The surface that the binder covered on its target, a YlbF family regulator from a Lachnospiraceae bacterium, was mostly helical. It combined aliphatic and tyrosine side chains with charged residues and a short polar loop. The binder was an antibody Fv. Nothing was tested at the bench, and all structures and changes in binding described here were computed.

Target sequence, possibly a single domain of the protein: MSSIQKSTEDLIESVKSGAAYRRYRKCEKALKKYPGLSEKLDKLRGDIYRLYDGSNSEELLENTEELQRMYQEMHKIPEVNAYLEAETELILQVRNIYRRLVGEVGIEPPDM

Starting Fv: VH: EVQLQESGPGLAKPSQTLSLTCSVTGSSITSGFWNWIRKFPGNKLEYMGYINNGGYALYNPSLKSQISITRDTSKNHYYLQLNSVTTEDTATYYCARSKSGTGLLDVWGTGTTVTVSS VL: DIVLTQSPASLPVSLGQRATISCRASKSLIHFGMILLHWYQQKPGQPPKPLIYLLDLLESGVPARFSGSGSGTDFTLNIHPVEEEDAATYYCQHFLFNGGTFGGGTKLEIK

Modelled complex:
């Protein structure tokens, strides 16, 4: 195992033992107590992403007001809000690690 | 390189309909989201609405039925129509592109100033 | 509707110092794993220019002295060190569906 592989494994374990990861997993379990809720959230998120990245179907574009209504209804559910907030916190932690790495190594990431 | 340029009357009278054109080069308006924004005296920005790659327009609710955004794909132009203007519609009007629904306005026109006065 | 409140309205700063610009949202801007907050720089006589998107991602060509940070409702644009070309008005922006909103702007002045 290379020193980079070992350090990567140690970093992963540090993330998984951290408060952000534990909160994310707790919120994920709380969401799964409601049958069908996580599936509805995943579908809604997928439709919003397709609207945002321009891979819209004509049906999706015609249903934007309904999408907005479904979004607002979903955000009234406390477990949904807690899950999405915890997920975002964890994503930001991972992005900060990436940014620190490329900044300290002195490389400029390619255009994405 | 994508470039946007607004054109319009410069001056309008109250109660008239304001009509602006955005001329787009370097990209087809059938790709992405095509927006209108205005900047009031006092430097406040207001998002007005967009027309998307499929020709569907969405508007800021505060502008209700005043606003219409349309396009002409053969000319690669899109348009703003604002009905029944008042002196409060005096602003610099910008057209701008977003490549995605995140709403990031990555390319802007130079702006056109419209003064509404008697 | 979401309201974005920027402070301060005017920010005099000496060259080389840190400028801190605040944007506060009336509701959380966390939407499905994204924080939909963008920052723009506008210099006199020019259109706004995108600076930072999705909270903290720098646009291509933007110097590393600019950074964005924040939570679900409280956001900060940081400029350190401030250089003369940074004199401009800065706007935060949120967009969700047809509900785009700009903050009121912060005018950065070199004193």
């Amino acid at each position: 195992m290379s020193s980079i592989q070992k350090s990567t494994e140690d970093l992963i374990e540090s993330v998984k033992s951290g408060a952000a990861y534990r909160r994310y997993r707790k919120c994920e379990k709380a969401l799964k107590k409601y049958p069908g809720l996580s599936e509805k959230l995943d579908k809604l998120r997928g439709d919003i992403y397709r609207l945002y990245d321009g891979s819209n179907s004509e049906e999706l574009l015609e249903n934007t007001e309904e999408l907005q209504r479904m979004y607002q209804e979903m955000h009234k559910i406390p477990e949904v809000n807690a899950y999405l907030e915890a997920e975002t916190e964890l994503i930001l932690q991972v992005r900060n690690i990436y940014r620190r790495l490329v900044g300290e190594v002195g490389i400029e990431p390619p255009d994405m | 390189e994508v470039q946007l340029q607004e054109s319009g009357p410069g001056l309008a009278k109250p109660s008239q309909t304001l009509s602006l054109t955005c001329s787009v080069t370097g990209s087809s308006i059938t790709s992405g989201f095509w927006n209108w924004i205005r900047k009031f005296p006092g430097n406040k920005l207001e998002y007005m609405g967009y027309i998307n790659n499929g020709g569907y327009a969405l508007y800021n609710p505060s502008l209700k039925s005043q606003i219409s955004i349309t396009r002409d794909t053969s000319k690669n132009h899109y348009y703003l129509q604002l009905n029944s203007v008042t002196t409060e519609d005096t602003a610099t009007y910008y057209c701008a592109r977003s490549k995605s629904g995140t709403g990031l306005l990555d390319v802007w026109g130079t702006g056109t100033t419209v003064t509404v006065s008697s | 509707d979401i309201v974005l409140t920027q402070s301060p309205a005017s920010l005099p700063v000496s060259l080389g110092q840190r400028a801190t610009i605040s944007c506060r949202a009336s509701k959380s801007l966390i939407h499905f794993g994204m924080i939909l907050l963008h920052w723009y720089q506008q210099k006199p006589g020019q259109p706004p220019k995108p600076l930072i998107y999705l909270l903290d991602l720098l646009e291509s060509g933007v110097p590393a002295r600019f950074s964005g940070s924040g939570s679900g409702t409280d956001f900060t644009l940081n400029i350190h060190p401030v250089e003369e070309e940074d004199a401009a008005t800065y706007y935060c922006q949120h967009f969700l569906f047809n509900g785009g909103t700009f903050g009121g702007g912060t005018k950065l002045e070199i004193k």

Binder residues carry the prefix H: for the heavy chain or L: for the light chain, and target residues have no prefix. Numbering is sequential along each chain and follows no antibody scheme. Each variant was made from the best design up to that point, called the template.

The H:S100->A/L:F32->L variant was set against the starting template, and its predicted binding was essentially indistinguishable. In CDR-H3, alanine lacked the hydroxyl with which H:S100 had hydrogen-bonded to the Y52 backbone. In CDR-L1, L:F32 had lain against L41, L44, R45, I48, Y71 and L84, whereas the smaller leucine reached only R45 and I48. H:L58 gained contact with E65, and L:D56 lost a backbone hydrogen bond to R99. The contacts did not explain why these losses were tolerated. Neither edit was kept.

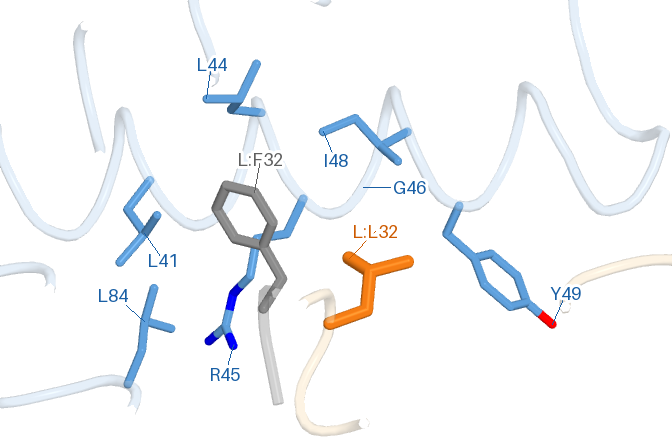
L:F32->L is shown with the old side chain in gray, the new one in orange, and target residues including L44, R45, I48 and L84 in blue. Throughout, dashed lines are the polar contacts of just the one model drawn; the description keeps to bonds found in a majority of the models.

Predicted binding with L:L55->I/L:L57->G held. Isoleucine rested on L92 as L:L55 had, while L:L57, also in CDR-L2, had only grazed R95 and R99, as did glycine. Elsewhere H:F33 met G54, and L:I30 exchanged T88 for L84. A conservative swap and the removal of a marginal side chain probably changed little. The template was retained.

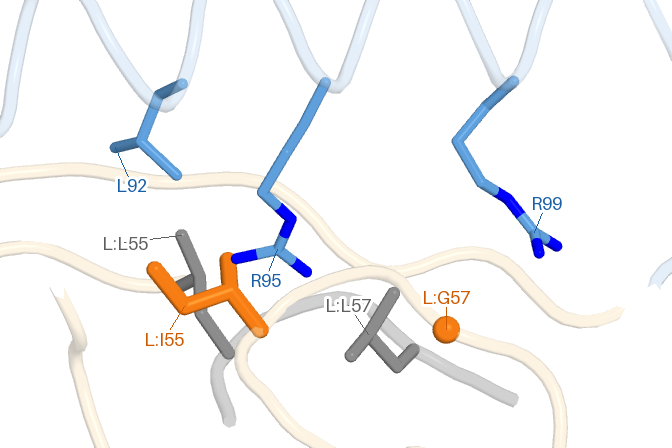
L:L55->I and L:L57->G are shown beside target residues L92, R95 and R99.

The modelled interface after H:Y56->H/H:S100->W/L:F32->M was plausibly as stable as before. In CDR-H2, histidine preserved the packing of H:Y56 against L61 and E62 but not its hydrogen bond to E58. Tryptophan traded the serine's bond to the Y52 backbone for contact along Y52, D53 and G54. Methionine kept R45, I48 and Y71 from the patch under L:F32, and L:F97 left L51. The broad indole may have offset the losses, but the edits were not carried forward.

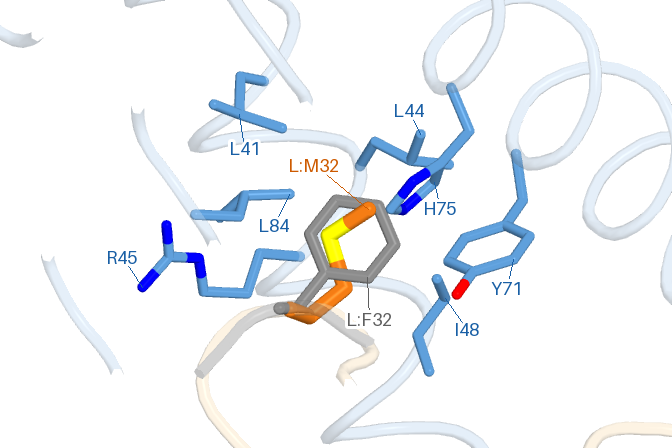
L:F32->M is shown among target residues L41, L44, R45, I48, Y71, H75 and L84.

The H:G103->R/L:H31->A variant was compared with the template, and its predicted binding was superior. H:G103 in CDR-H3 had made no lasting contact, whereas arginine lay against Y52 and hydrogen-bonded to the L51 backbone, a role suited to a long side chain tipped with donors. Alanine gave up the packing and hydrogen bond between L:H31 and Y71, but L:I30 gained a backbone hydrogen bond to that tyrosine. H:F33 also reached G54, and H:L58 reached L61. The new contacts presumably outweighed the lost ones, although neither edit was tested alone. This variant became the template.

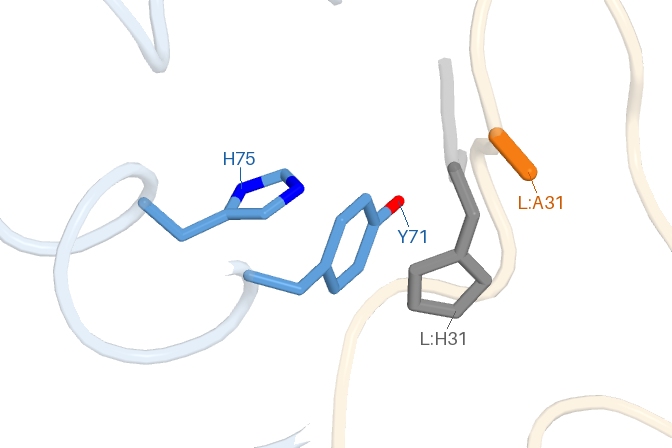
L:H31->A is shown next to target residues Y71 and H75.

Computed binding with H:N52->Y/H:R103->F/L:D56->Y worsened, and the pose shifted. In CDR-H2, tyrosine replaced the hydrogen bond from H:N52 to N56 with one to the G54 backbone, and leaned on G54 and L61. Phenylalanine still met Y52 but had no side-chain donor for the L51 backbone. In CDR-L2, the salt bridge from L:D56 to R95 gave way to a glancing contact with L92. L:L57 came off R95 and R99, and H:F33 off D53. Aromatic bulk seemed a poor substitute for the polar pairings, and the template stood.

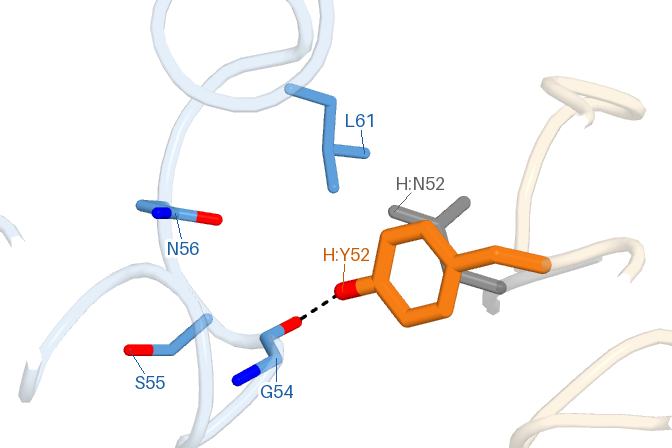
H:N52->Y is shown with target residues G54, S55, N56 and L61.

After H:F33->P/L:L55->D, the modelled interface was plausibly less stable. The ring of H:F33 in CDR-H1 had covered Y52, D53 and G54, while proline made no steady contact. Aspartate abandoned the nonpolar contact of L:L55 with L92 and only brushed R95, forming no salt bridge. L:I35 also lost T88, and L:L57 lost R95. Both edits removed packing, so either could have been responsible, and both were discarded.

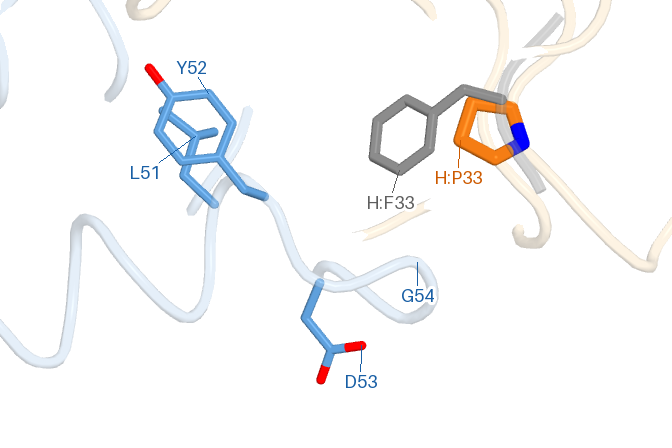
H:F33->P is shown alongside target residues L51, Y52, D53 and G54.

Set against the template, the H:N53->H/L:G33->H/L:L55->D variant was far inferior in predicted binding. It could not be placed reliably on the target, so its contacts were unknown. In the template, H:N53 had skimmed G54 and S55, L:G33 had lain just within reach of E87, T88 and I91, and L:L55 had rested on L92. A ring in place of glycine may have strained CDR-L1, and a charge beside L92 may have added to the cost. The template was unchanged.

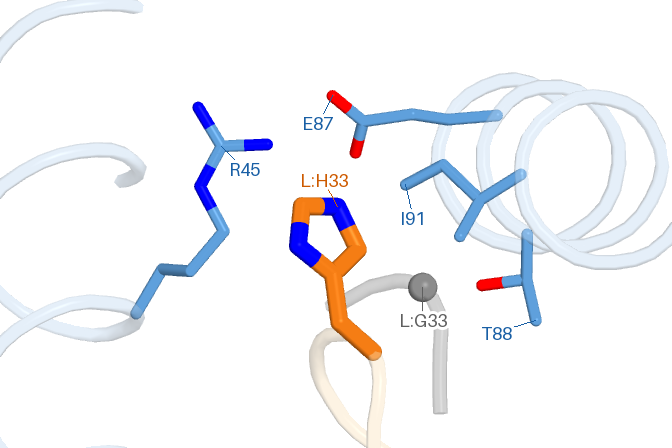
L:G33->H is shown with target residues R45, E87, T88 and I91.

Predicted binding with L:L54->H/L:G100->S improved. L:L54 in CDR-L2 had scarcely reached R95, whereas histidine formed a backbone hydrogen bond to it. Neither L:G100 nor its replacement in CDR-L3 engaged the target steadily, and L:F32 added Y49 to its partners. Because the new bond used the main chain, the edits may have acted indirectly through loop shape, though their shares could not be separated. Both entered the template.

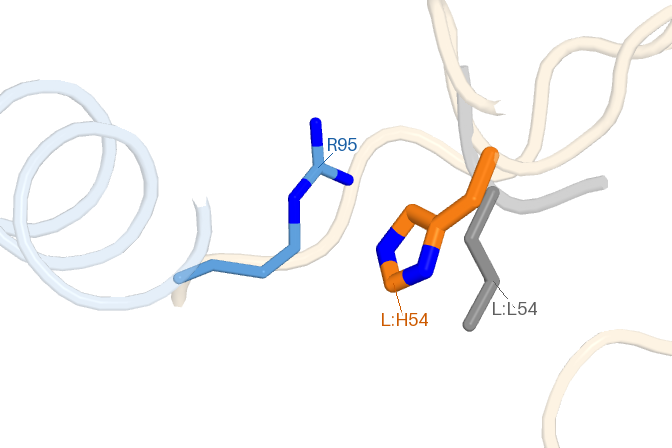
L:L54->H is shown beside target residue R95.

The computed interface after H:G101->T/L:L36->P was plausibly about as stable as the template's. H:G101 in CDR-H3 had shared a backbone-to-backbone hydrogen bond with Y52, and L:L36 in CDR-L1 had packed against the same residue. Both replacements only grazed it, and the framework residue H:K64 lost its salt bridge to E65. These losses left the level outcome unexplained. The variant was not adopted.

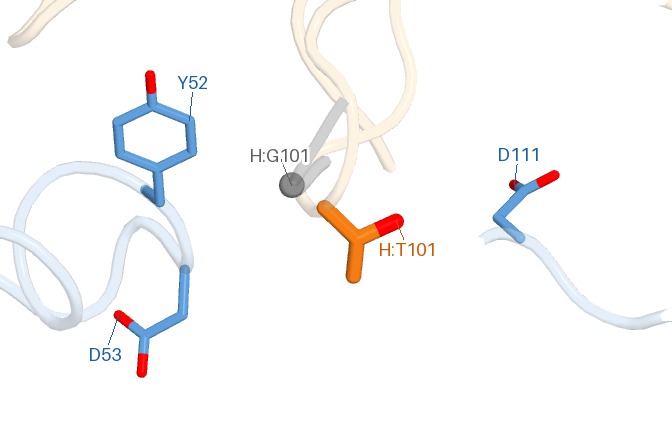
H:G101->T is shown with target residues Y52, D53 and D111.

The H:R103->V/L:I35->W/L:F97->Q variant was weighed against the template, and its computed binding was greatly inferior. No dependable pose emerged. In the template, H:R103 had lain on Y52 and L:I35 on T88, while L:F97 in CDR-L3 had covered I48, Q68 and Y71 and made a backbone hydrogen bond to Y52. Valine may have been too short, tryptophan too bulky or glutamine too polar for these sites, but the possibilities could not be told apart. None of the edits was kept.

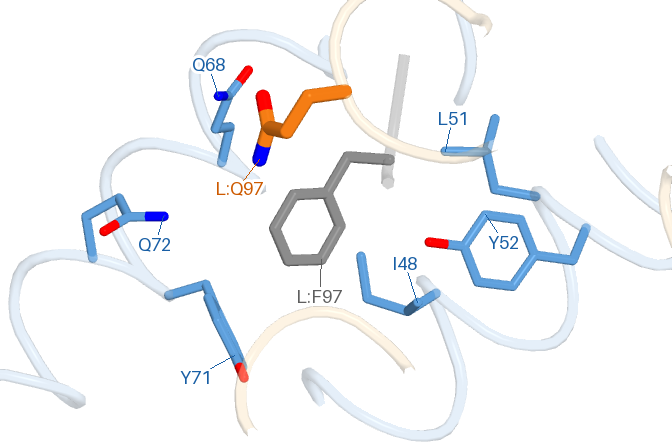
L:F97->Q is shown, with the variant laid onto the template's pose, among target residues I48, L51, Y52, Q68, Y71 and Q72.

Modelled binding with L:F32->L/L:L55->F/L:D56->S worsened sharply. Leucine lost the contacts of L:F32 with L41, Y49 and L84 and picked up M74 and H75, while its backbone bonding moved from Y49 to R45 and H75. The new phenylalanine packed against L92, which L:L55 only brushed in this template, but serine forfeited the salt bridge to R95. L:L96 gained Y71, yet hydrogen bonds from H:N52 to N56 and from L:I30 to Y71 disappeared, and L:M34 left Y49. Since L:F32->L had been tolerated earlier, the CDR-L2 edits or the changed background seemed the likelier cause. The template was retained.

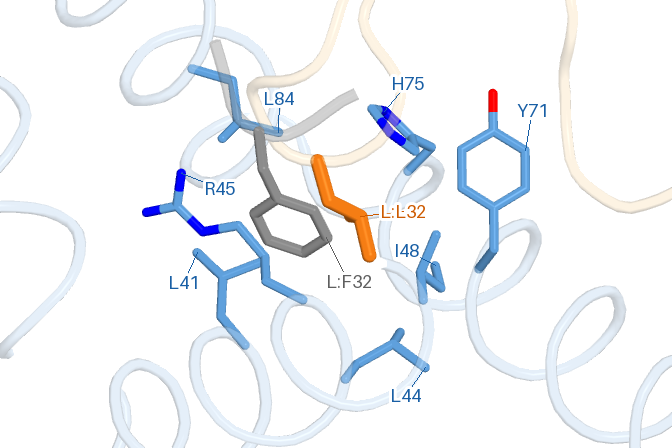
L:F32->L is shown amid target residues L41, L44, R45, I48, Y71, H75 and L84.

The predicted interface after L:I30->N/L:G33->F was plausibly less stable. Asparagine hydrogen-bonded to E85 and touched E85 and T88, but lost the packing of L:I30 on L84 and its backbone bond to Y71. Phenylalanine lay against R45 and Y49, and the glycine's backbone bond to T88 was gone. Both L:F32 and L:M34 lost Y49, suggesting that the added ring displaced its neighbours. A new salt bridge from L:D56 to R99 and contact between L:L96 and Y71 apparently did not compensate. The edits were dropped.

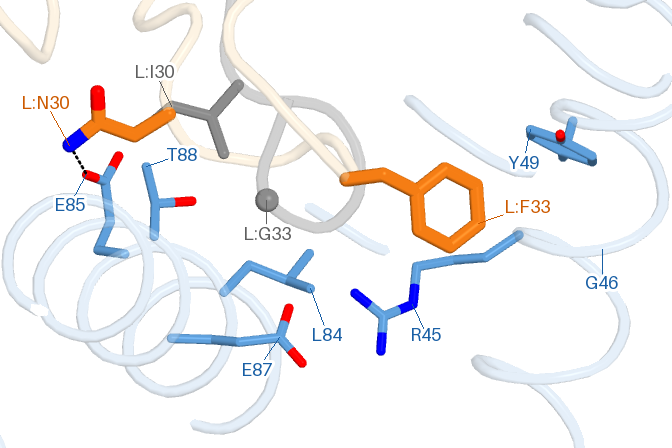
L:I30->N and L:G33->F are shown with target residues including R45, Y49, L84, E85 and T88.

The H:N52->R/H:G54->N/L:L36->P variant was set against the template, and its computed binding was superior. Arginine preserved the hydrogen bond from H:N52 to N56, added one to the L51 backbone, and packed against L51 and L61. Asparagine touched N56 where H:G54 had made no lasting contact. H:N53 also bonded to N56, and H:Y56 exchanged E58 for E62, although H:F33 left D53. Proline again gave up most of the contact with Y52. A closer fit of CDR-H2 around the target's loop was a reasonable explanation, though no edit was isolated. All three passed into the template.

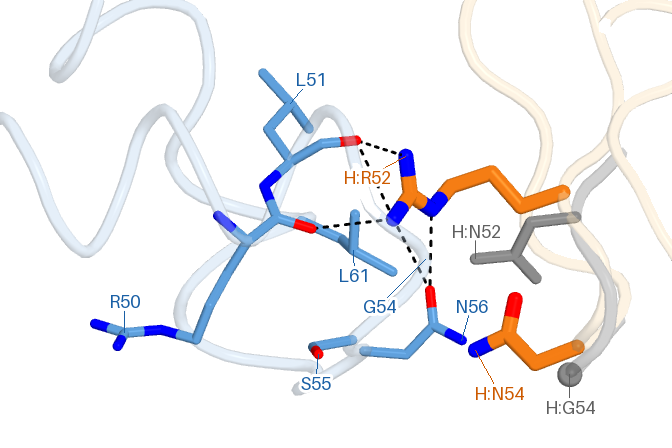
H:N52->R and H:G54->N are shown with target residues R50, L51, G54, S55, N56 and L61.

Predicted binding with H:G101->T/L:I30->N worsened greatly. Threonine touched D53 but lost the main-chain bond between H:G101 and Y52. Asparagine kept the backbone bond to Y71 and replaced the packing of L:I30 on L84, E85 and T88 with hydrogen bonds to T88 and the L84 backbone. H:R52 gained a salt bridge to E58 but released the L51 backbone, H:N53 lost N56, and H:F33 lost G54. Added packing by L:L55 on L92 and L:F97 on L67 seemingly could not offset disruption on both chains. The template stood.

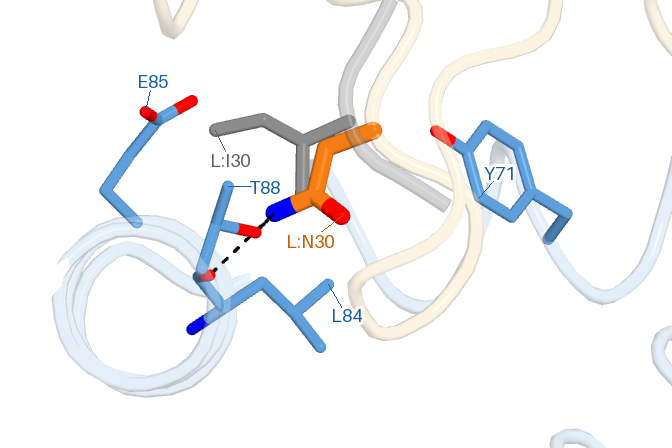
L:I30->N is shown beside target residues Y71, L84, E85 and T88.

After H:Y56->R/H:T102->E, the modelled interface was plausibly much less stable. Arginine formed salt bridges with E58 and E62 in place of the tyrosine's packing on L61 and E62. Neither H:T102 nor glutamate contacted the target steadily. H:R52 switched from the backbone of L51 to that of G54, H:N54 left N56 and H:S100 left D53, while L:F97 gained L67. The ion pairs may have been worth less than the packing they disturbed, although an indirect effect of the glutamate remained possible. Neither edit was kept.

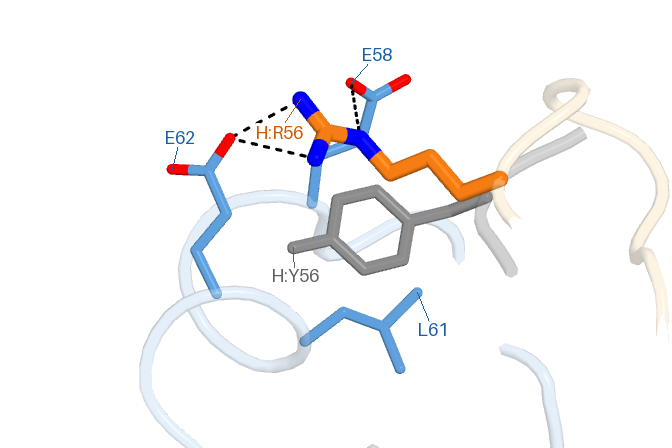
H:Y56->R is shown with target residues E58, L61 and E62.

The H:Y56->R/H:G101->T variant was compared with the template, and its predicted binding was far inferior. Arginine paired with E58 but no longer covered L61 and E62, and threonine lost the main-chain bond to Y52. H:R52 lost both its bond to the L51 backbone and its contact with L61, and H:N53 lost N56. Because histidine had been tolerated at H:Y56 and threonine once at H:G101, the cost may have lain in disturbing the newer CDR-H2 network. The template was unchanged.

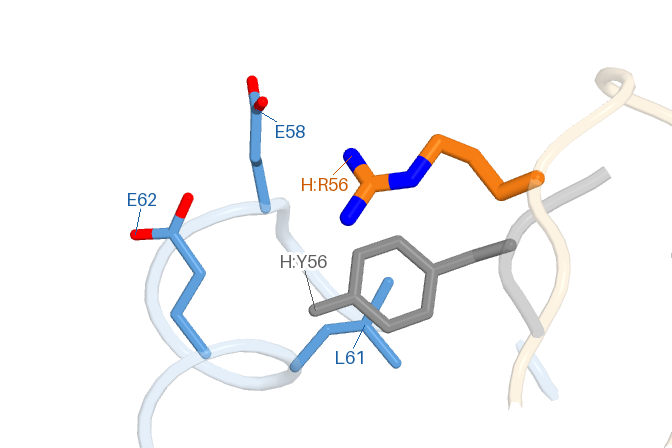
H:Y56->R is shown next to target residues E58, L61 and E62.

The best design overall carried H:N52->R/H:G54->N/H:G103->R/L:H31->A/L:L36->P/L:L54->H/L:G100->S. It was predicted to bind far better than the starting Fv, and its interface was modelled with moderate confidence.

Final Fv: VH: EVQLQESGPGLAKPSQTLSLTCSVTGSSITSGFWNWIRKFPGNKLEYMGYIRNNGYALYNPSLKSQISITRDTSKNHYYLQLNSVTTEDTATYYCARSKSGTRLLDVWGTGTTVTVSS VL: DIVLTQSPASLPVSLGQRATISCRASKSLIAFGMIPLHWYQQKPGQPPKPLIYHLDLLESGVPARFSGSGSGTDFTLNIHPVEEEDAATYYCQHFLFNGSTFGGGTKLEIK

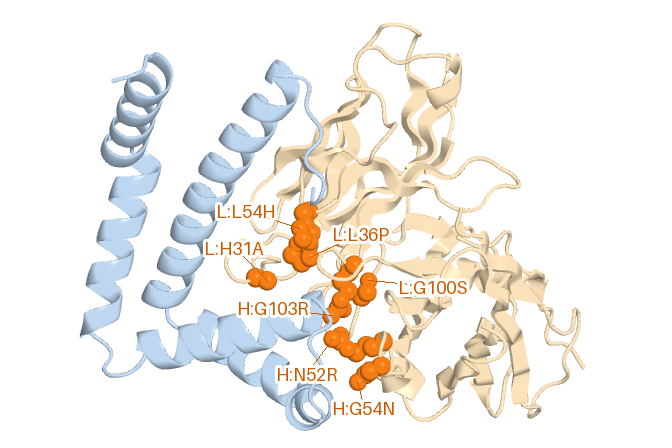
The whole final complex is shown with the target in pale blue, the binder in pale orange, and the side chains that differ from the start as orange spheres.

Taken together, the predictions favored a binder that engaged the target from L51 to N56 through both packing and hydrogen bonds. The long donor side chains of H:R52 and H:R103 reached the L51 backbone, the small amides of H:N53 and H:N54 met N56, and H:G101 bonded to Y52 through its main chain. Aromatic rings completed this region, with H:F33 on G54 and H:Y56 on L61 and E62. Across the helices, the favored designs placed hydrophobic side chains at L:I30, L:F32, L:M34, L:I35 and L:F97, covering I48, Y49, Y71, L84 and T88. They also kept glycine at L:G33 and an acid at L:D56, opposite R95.

The predictions disfavored variants with arginine at H:Y56, proline at H:F33, asparagine at L:I30, aspartate at L:L55 or a ring at L:G33, as well as those that replaced H:R103 or L:D56. These edits always came with others, so each warning is an inference. Leucine or methionine at L:F32 and threonine at H:G101 were tolerated in some combinations, but no variant carrying them was predicted to bind better. New salt bridges and hydrogen bonds were not sufficient in themselves, and the predictions generally favored adding polar contacts where most of the surrounding packing and backbone bonding stayed intact.